Side-chain replacements in a minibinder against leucine-responsive regulatory protein

The target is leucine-responsive regulatory protein: MPQFDEFEVKILDILQRDGRKPVSEIAQEIGLSNTPCARRFEALQEAGVIKGFAARIGRRAVGLMVEVFVQVRLVSHSDDSPEKFIAAVQRMDEVSACWTMTGDYDFLLHVMVPSVDDLNAFVMHRLMRLSGVRDVHTQLVLQNIKGPGHVPLGHLRP

The starting minibinder is: SLAEELLNLVRRFIEKGRPPQALSFDFPRKGGRPPLTLEIYHVPPDDEDDDAIPNRRFTLRIRDSSGRLLEEHKRVTPDEAERVAERALNQ

Computed backbone of the complex, before any changes:
């Protein structure tokens, strides 16, 4: 179980909500002077606990009106089919995330496209054409209620 | 409409899918009723060299949100598959 002190947990919580907040403002908010706050921040980065900083882009604002989750099952005996599938997915800009899964399907993809016509083209001309792809199940996202981007930290509090 | 767009996905699967692939998706119904799942399975041909579209066969299944099978249409033609899907999507 990794151990963090209460200040490190507070730094993480603040930064995942406001990634541009200066260390001096974080220090004020959590009750540290600047030096010990900066030391903790640097340690969290060096340890890979803070993996980086990036802008969050609103998909609708950039015209990606269709968001879907896609489950994919491959033919189970295919030689290097999983490696080929993974390599192909890495090159697909439409796929914002991909996970291996337990259960009846092998992969879960998070896909963003401008329209349902683009989704149809992606599924039929890209995904279904990949070697070893047997079953594809799509689920349209109707409404985003919460997230993404939140990492729960409650288990770190004593 | 979403129904028309999903029907186009079915049409493309009938034309471009390869046996034994399956495509499935959840779709909403009119009046806010719970969604259903449509599955279309491209049945392998008896003759592996026969891939002409009119000779393709499909099994369609419609399930409720608990996974209960509501309809099954085995080894139907492309025209029958499209008609089943169209009726289901316009419920």
């Amino acid at each position: 179980m990794p151990q963090f002190d209460e200040f490190e947990v507070k730094i993480l919580d603040i930064l995942q909500r406001d990634g541009r907040k200066p260390v001096s403002e974080i220090a004020q908010e959590i009750g540290l002077s600047n030096t010990p706050c900066a030391r903790r921040f640097e340690a969290l980065q060096e340890a890979g606990v803070i993996k980086g900083f990036a802008a969050r882009i609103g998909r609708r604002a950039v015209g990606l009106m269709v968001e879907v989750f896609v489950q994919v099952r491959l033919v189970s005996h295919s030689d290097d089919s999983p490696e080929k599938f993974i390599a192909a997915v890495q090159r697909m800009d439409e796929v914002s995330a991909c996970w291996t899964m337990t259960g009846d399907y092998d992969f879960l993809l998070h896909v963003m496209v401008p329209s349902v016509d683009d989704l149809n083209a992606f599924v039929m001309h890209r995904l279904m054409r990949l070697s070893g792809v047997r079953d594809v199940h799509t689920q349209l996202v109707l409404q985003n209620i919460k997230g993404p981007g939140h990492v729960p930290l409650g288990h770190l509090r004593p | 409409s979403l129904a028309e767009e999903l029907l186009n996905l079915v049409r493309r699967f009938i034309e471009k899918g390869r046996p034994p692939q399956a495509l499935s998706f959840d779709f909403p119904r009119k009046g806010g009723r719970p969604p259903l799942t449509l599955e279309i399975y491209h049945v392998p041909p008896d003759d592996e060299d026969d891939d002409a579209i009119p000779n393709r066969r499909f099994t369609l299944r419609i399930r409720d949100s608990s996974g209960r099978l509501l309809e099954e249409h085995k080894r139907v033609t492309p025209d029958e598959a499209e008609r089943v899907a169209e009726r289901a999507l316009n419920q």

All structures and effects on binding are computed, and none has been tested by experiment.

Problem. Each candidate is compared with its parent, the best design so far, initially the starting sequence. Does Q21R, in the binder's first strand, make it a better binder?

Solution. No, it is predicted to be a worse one. Binder Gln21 hydrogen-bonds to the backbone of target Met128 and Val133 and rests against Met128 and Arg134. With arginine, no reliable bound arrangement emerges. A longer, positive side chain may fit poorly beside target Arg134. Gln21 stays.

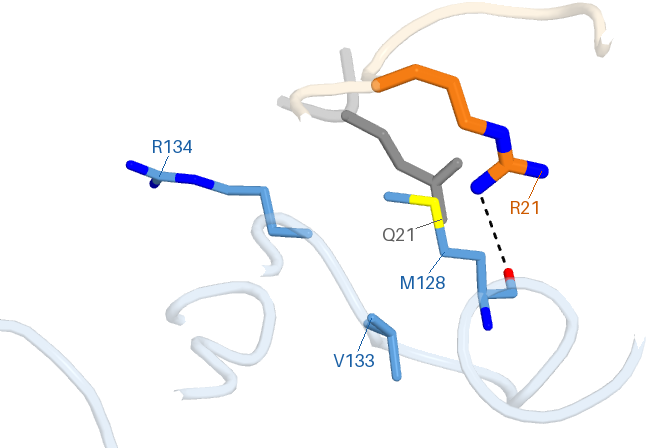
Q21R near target Met128, Val133 and Arg134, with the old side chain gray, the new one orange and target residues blue. The close-ups each come from a single predicted structure, whose polar contacts are dashed; the description keeps to bonds found in a majority of the models.

Problem. Which direction does affinity move with R18T, in a binder loop?

Solution. Downward, by prediction. Binder Arg18 hydrogen-bonds to the backbone of target Met128 and Leu130, despite the like charge of nearby Arg129. The threonine candidate cannot be placed with confidence, perhaps because its side chain is too short to reach. The parent stands.

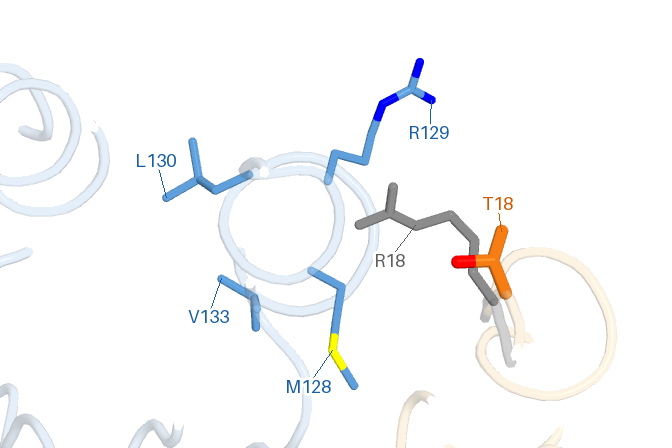
R18T with target Met128, Arg129, Leu130 and Val133.

Problem. Would the R18D candidate outcompete the parent for the target?

Solution. No, it is expected to lose. Aspartate could in principle attract target Arg129, but its short side chain cannot donate arginine's hydrogen bonds, and the modeled placement is uncertain. A complementary charge seems insufficient, so Arg18 remains.

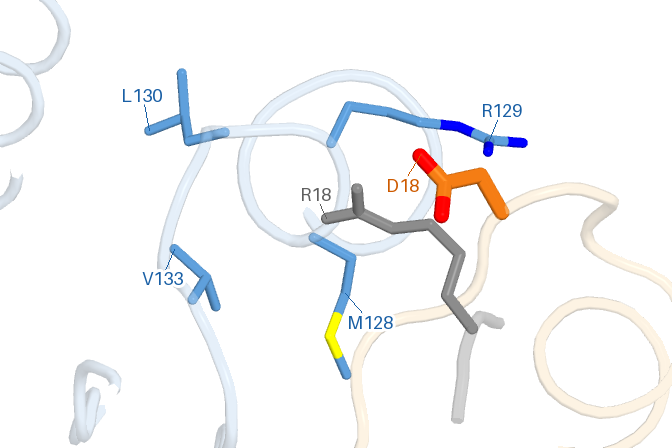
R18D laid onto the parent's pose, with target Met128, Arg129, Leu130 and Val133.

Problem. Does K16W, in the first helix, improve the binder?

Solution. No, predicted binding worsens. Binder Lys16 only grazes target Met124, and the tryptophan candidate yields no dependable complex. With so little contact to lose, the cause is unclear. The replacement is dropped.

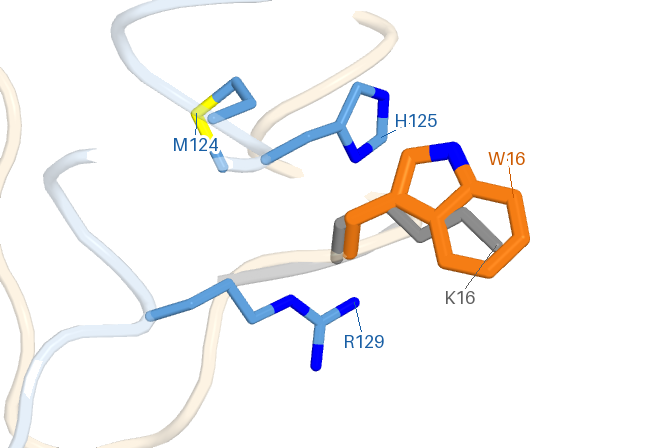
K16W with target Met124, His125 and Arg129.

Problem. Which way does affinity move with K16E+A22T, in the binder's first helix and first strand?

Solution. Sharply upward, by prediction. Binder Glu16 gains a hydrogen bond to target His125. Binder Thr22 keeps alanine's backbone pairing with target Arg134 and Val136, and adds a hydrogen bond and close contact with Asp135. Threonine suits strands and glutamate accepts hydrogen bonds well, but this comparison cannot divide the credit. Both carry forward.

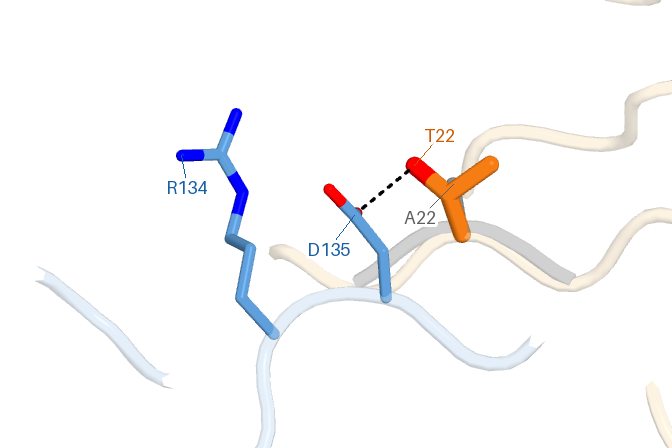
A22T with target Arg134 and Asp135.

Problem. Would the R18W candidate outcompete this parent?

Solution. Plausibly not; they are modeled as evenly matched. Binder Trp18 gives up the hydrogen bond to the target's Met128 backbone but still lies against Arg129, while binder Asp26 gains backbone pairing with target Thr138. A large side chain may preserve contact where threonine and aspartate cannot. Arg18 is retained.

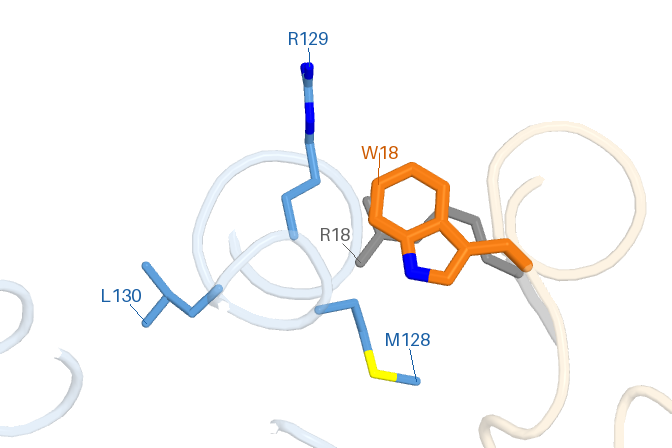
R18W with target Met128, Arg129 and Leu130.

Problem. Does E16S make this a better binder?

Solution. No, it is predicted to be far worse. The replacement removes the carboxylate that bonds to target His125, and the binder no longer docks convincingly. Serine is probably too short to span the gap, which suggests that Glu16 matters even with Thr22 present. Glutamate stays.

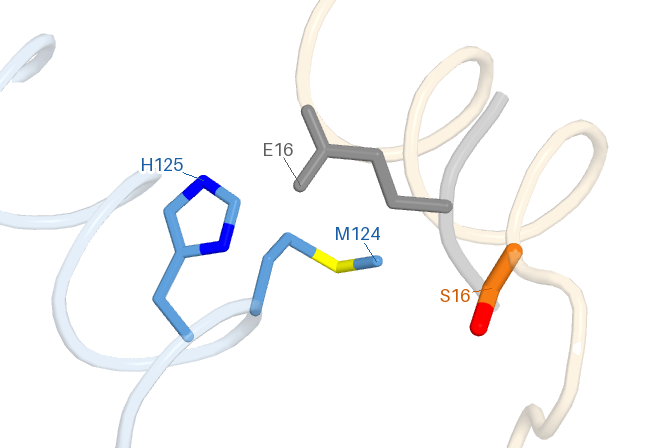
E16S with target Met124 and His125.

Problem. Which direction does affinity move with E5S, early in the binder's first helix?

Solution. Upward, in the model. Binder Ser5 touches target Val116 as glutamate does, and its backbone now hydrogen-bonds to target Asn120. Removing a negative charge near target Asp117 may help the helix settle. Ser5 joins the parent.

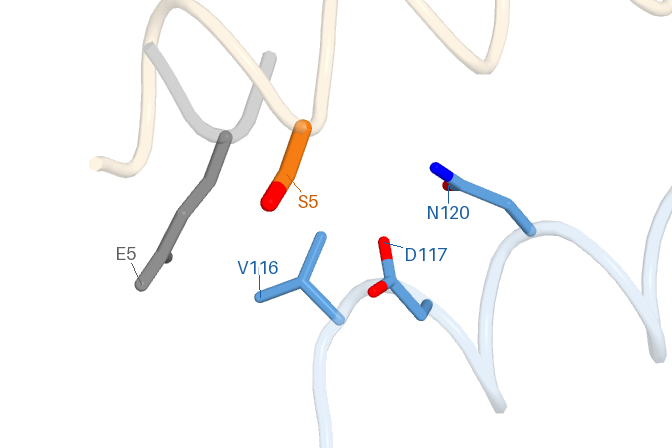
E5S with target Val116, Asp117 and Asn120.

Problem. Would a candidate with P20G, in the first strand, outcompete the parent?

Solution. Yes, it is expected to. Binder Pro20 leans on target Arg134 and bonds to it through the backbone, whereas glycine hardly reaches it. These contacts do not explain the gain, though a more flexible backbone might help the strand align. Gly20 is carried forward.

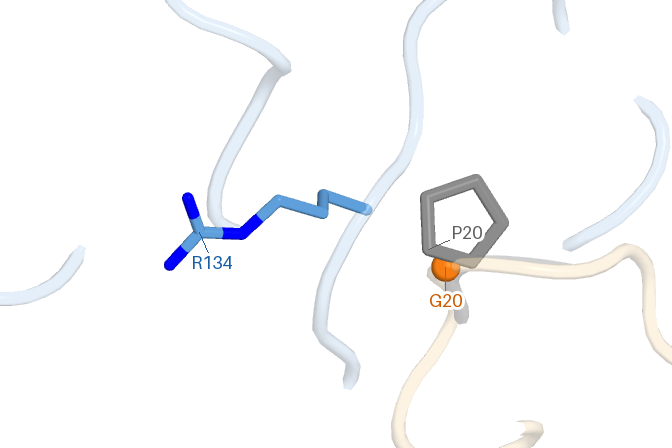
P20G with target Arg134.

Problem. Does R12K+Q21D, in the first helix and first strand, improve the binder?

Solution. No, computed binding is far worse. Binder Lys12 settles against target Asn120, where arginine makes only glancing contact. Binder Asp21 touches target Met128 but loses glutamine's hydrogen bonds to the Met128 and Val133 backbone. Binder Arg18 also shifts a bond from target Leu130 to Val133, and binder Leu23 leaves Met128. Losing glutamine's donor group is a plausible cause, though neither replacement is isolated. Both are discarded.

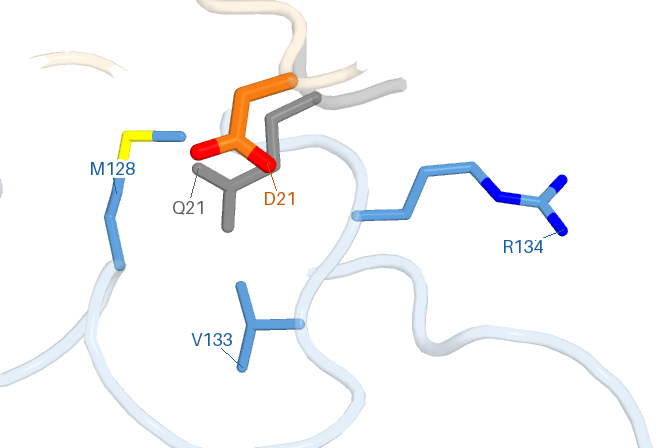
Q21D with target Met128, Val133 and Arg134.

Problem. Which way does affinity move with E16I?

Solution. Nowhere much; the prediction stays about level. Binder Glu16 has a hydrogen bond to target His125 and, in this parent, a salt bridge with Arg129. Isoleucine instead nestles against target Met124 and His125, and its backbone bonds to Arg129. Nonpolar contact apparently substitutes for polar bonds, given a side chain that fits better than small serine or bulky tryptophan. The parent keeps Glu16.

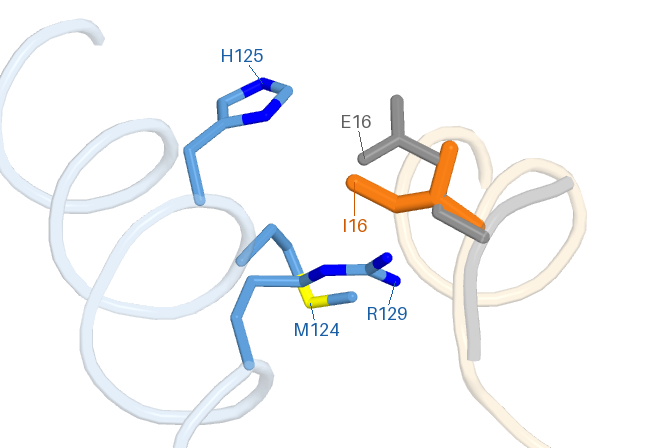
E16I with target Met124, His125 and Arg129.

Problem. Would a candidate with S5H+R12L, both in the first helix, outcompete the parent?

Solution. Yes, the prediction is that it would. Binder His5 keeps serine's contacts with target Val116 and Asn120. Binder Leu12 sits against target Asn120 and Met124, which arginine merely brushes. Closer nonpolar packing between the helices may explain the gain, but histidine could contribute too. Both are adopted.

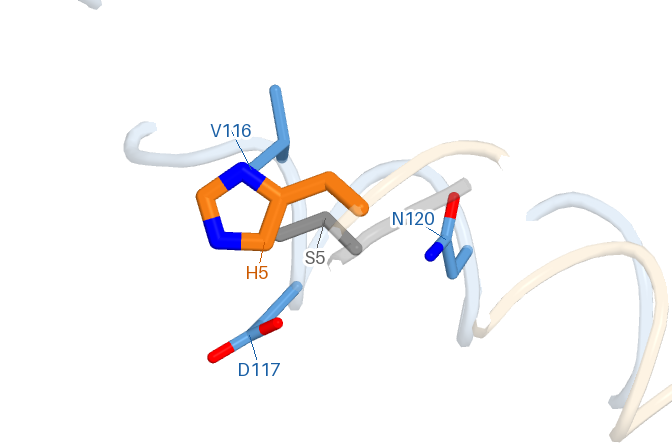
S5H with target Val116, Asp117 and Asn120.

Problem. Does L12F+R18L make this a better binder?

Solution. No, it is modeled as a worse one. Binder Phe12 still meets target Asn120 and Met124, but binder Leu18 loses the hydrogen bonds to the target backbone and only skims Met128 and Arg129. Binder His5 also loses its bond to target Asn120 while gaining contact with Leu119. A looser loop, a crowded helix or both could be responsible. The parent is unchanged.

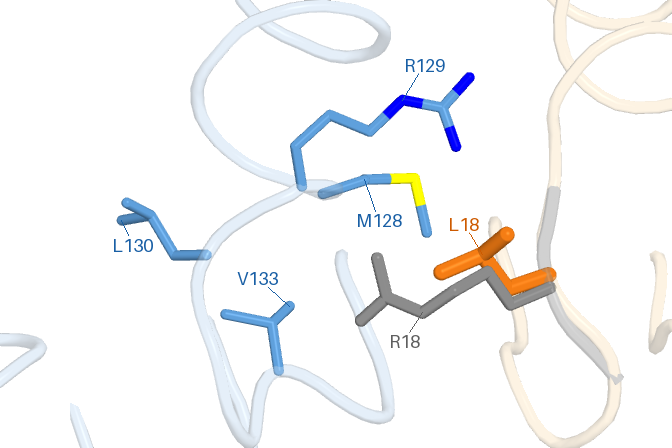
R18L with target Met128, Arg129, Leu130 and Val133.

Problem. Which direction does affinity move with E16D+S24D, in the first helix and first strand?

Solution. Steeply downward, by prediction. Binder Asp16 still bonds to target His125 but loses the salt bridge with Arg129. Binder Asp24 retains serine's backbone pairing with target Val136 and Thr138 and its contacts with His137. Shorter reach at 16 and aspartate's poor fit to strands may both cost something, though the contacts hardly explain so large a fall. Neither is kept.

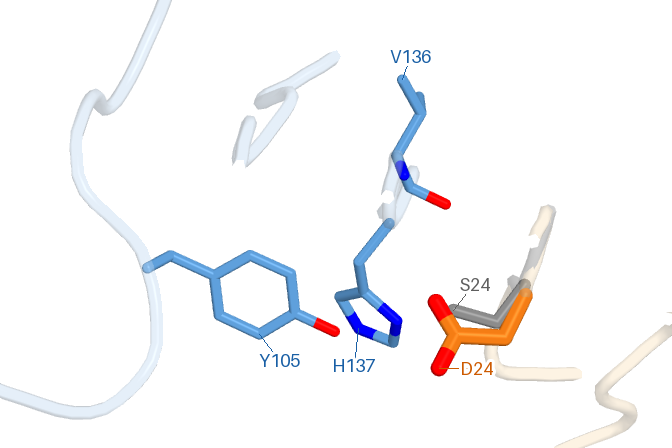
S24D with target Tyr105, Val136 and His137.

Problem. Would a candidate with L23Q, in the first strand, outcompete the parent?

Solution. No, it is predicted to lose. Binder Leu23 presses against target Met128, whereas glutamine sits only loosely near Val123, Met124, Met128 and Val136. A polar amide probably suits this oily patch poorly, even though binder Gln21 gains contact with target Met128. Leu23 stays.

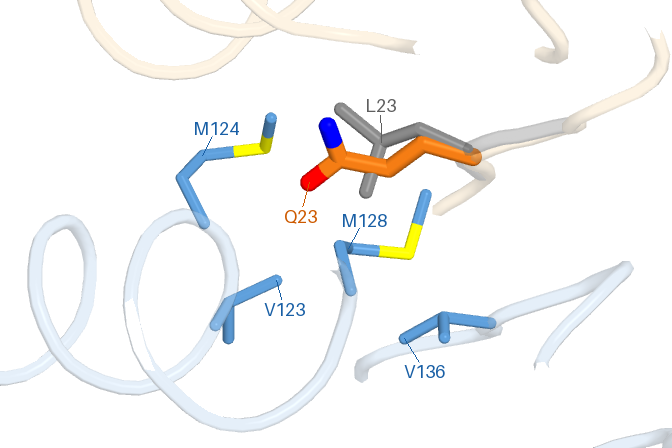
L23Q with target Val123, Met124, Met128 and Val136.

The best design overall carries E5H+R12L+K16E+P20G+A22T. It has a confidently modeled interface and is predicted to bind far better than the start. Its sequence is: SLAEHLLNLVRLFIEEGRPGQTLSFDFPRKGGRPPLTLEIYHVPPDDEDDDAIPNRRFTLRIRDSSGRLLEEHKRVTPDEAERVAERALNQ

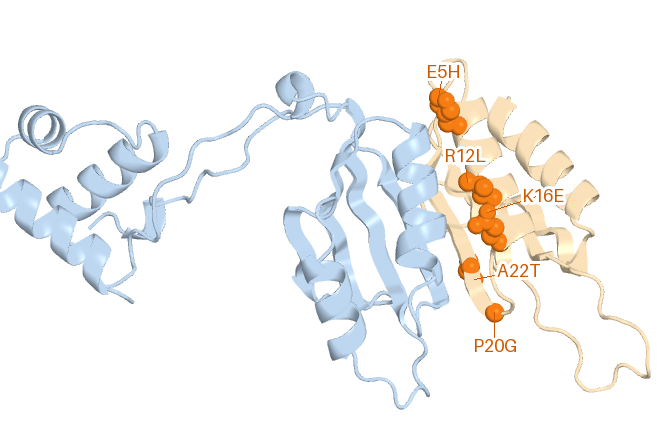
The final complex, with the target pale blue, the binder pale orange and side chains that differ from the start as orange spheres.

The predictions favor a binder that pairs a strand with target Arg134 through Thr138 and lays a helix against target Val116 through Arg129. Along the binder strand, they favor flexible Gly20, Gln21 to bond with the target backbone, the hydroxyl side chains of Thr22 and Ser24 beside target Asp135 and His137, and nonpolar Leu23 on target Met128. Binder Phe25 and Asp26 extend this contact to target Thr138 and Gln139.

On the binder helix, the favored design covers target Met124 with nonpolar Leu9, Leu12 and Phe13. Position 5 takes serine or histidine, position 16 glutamate or isoleucine, and loop position 18 a large residue such as arginine or tryptophan. The predictions disfavor glutamate at 5, serine or tryptophan at 16, short side chains at 18, arginine at 21 and a polar amide at 23. Aspartate at 16, 21 or 24, phenylalanine at 12 and leucine at 18 also warrant caution, though each appears only in a paired replacement.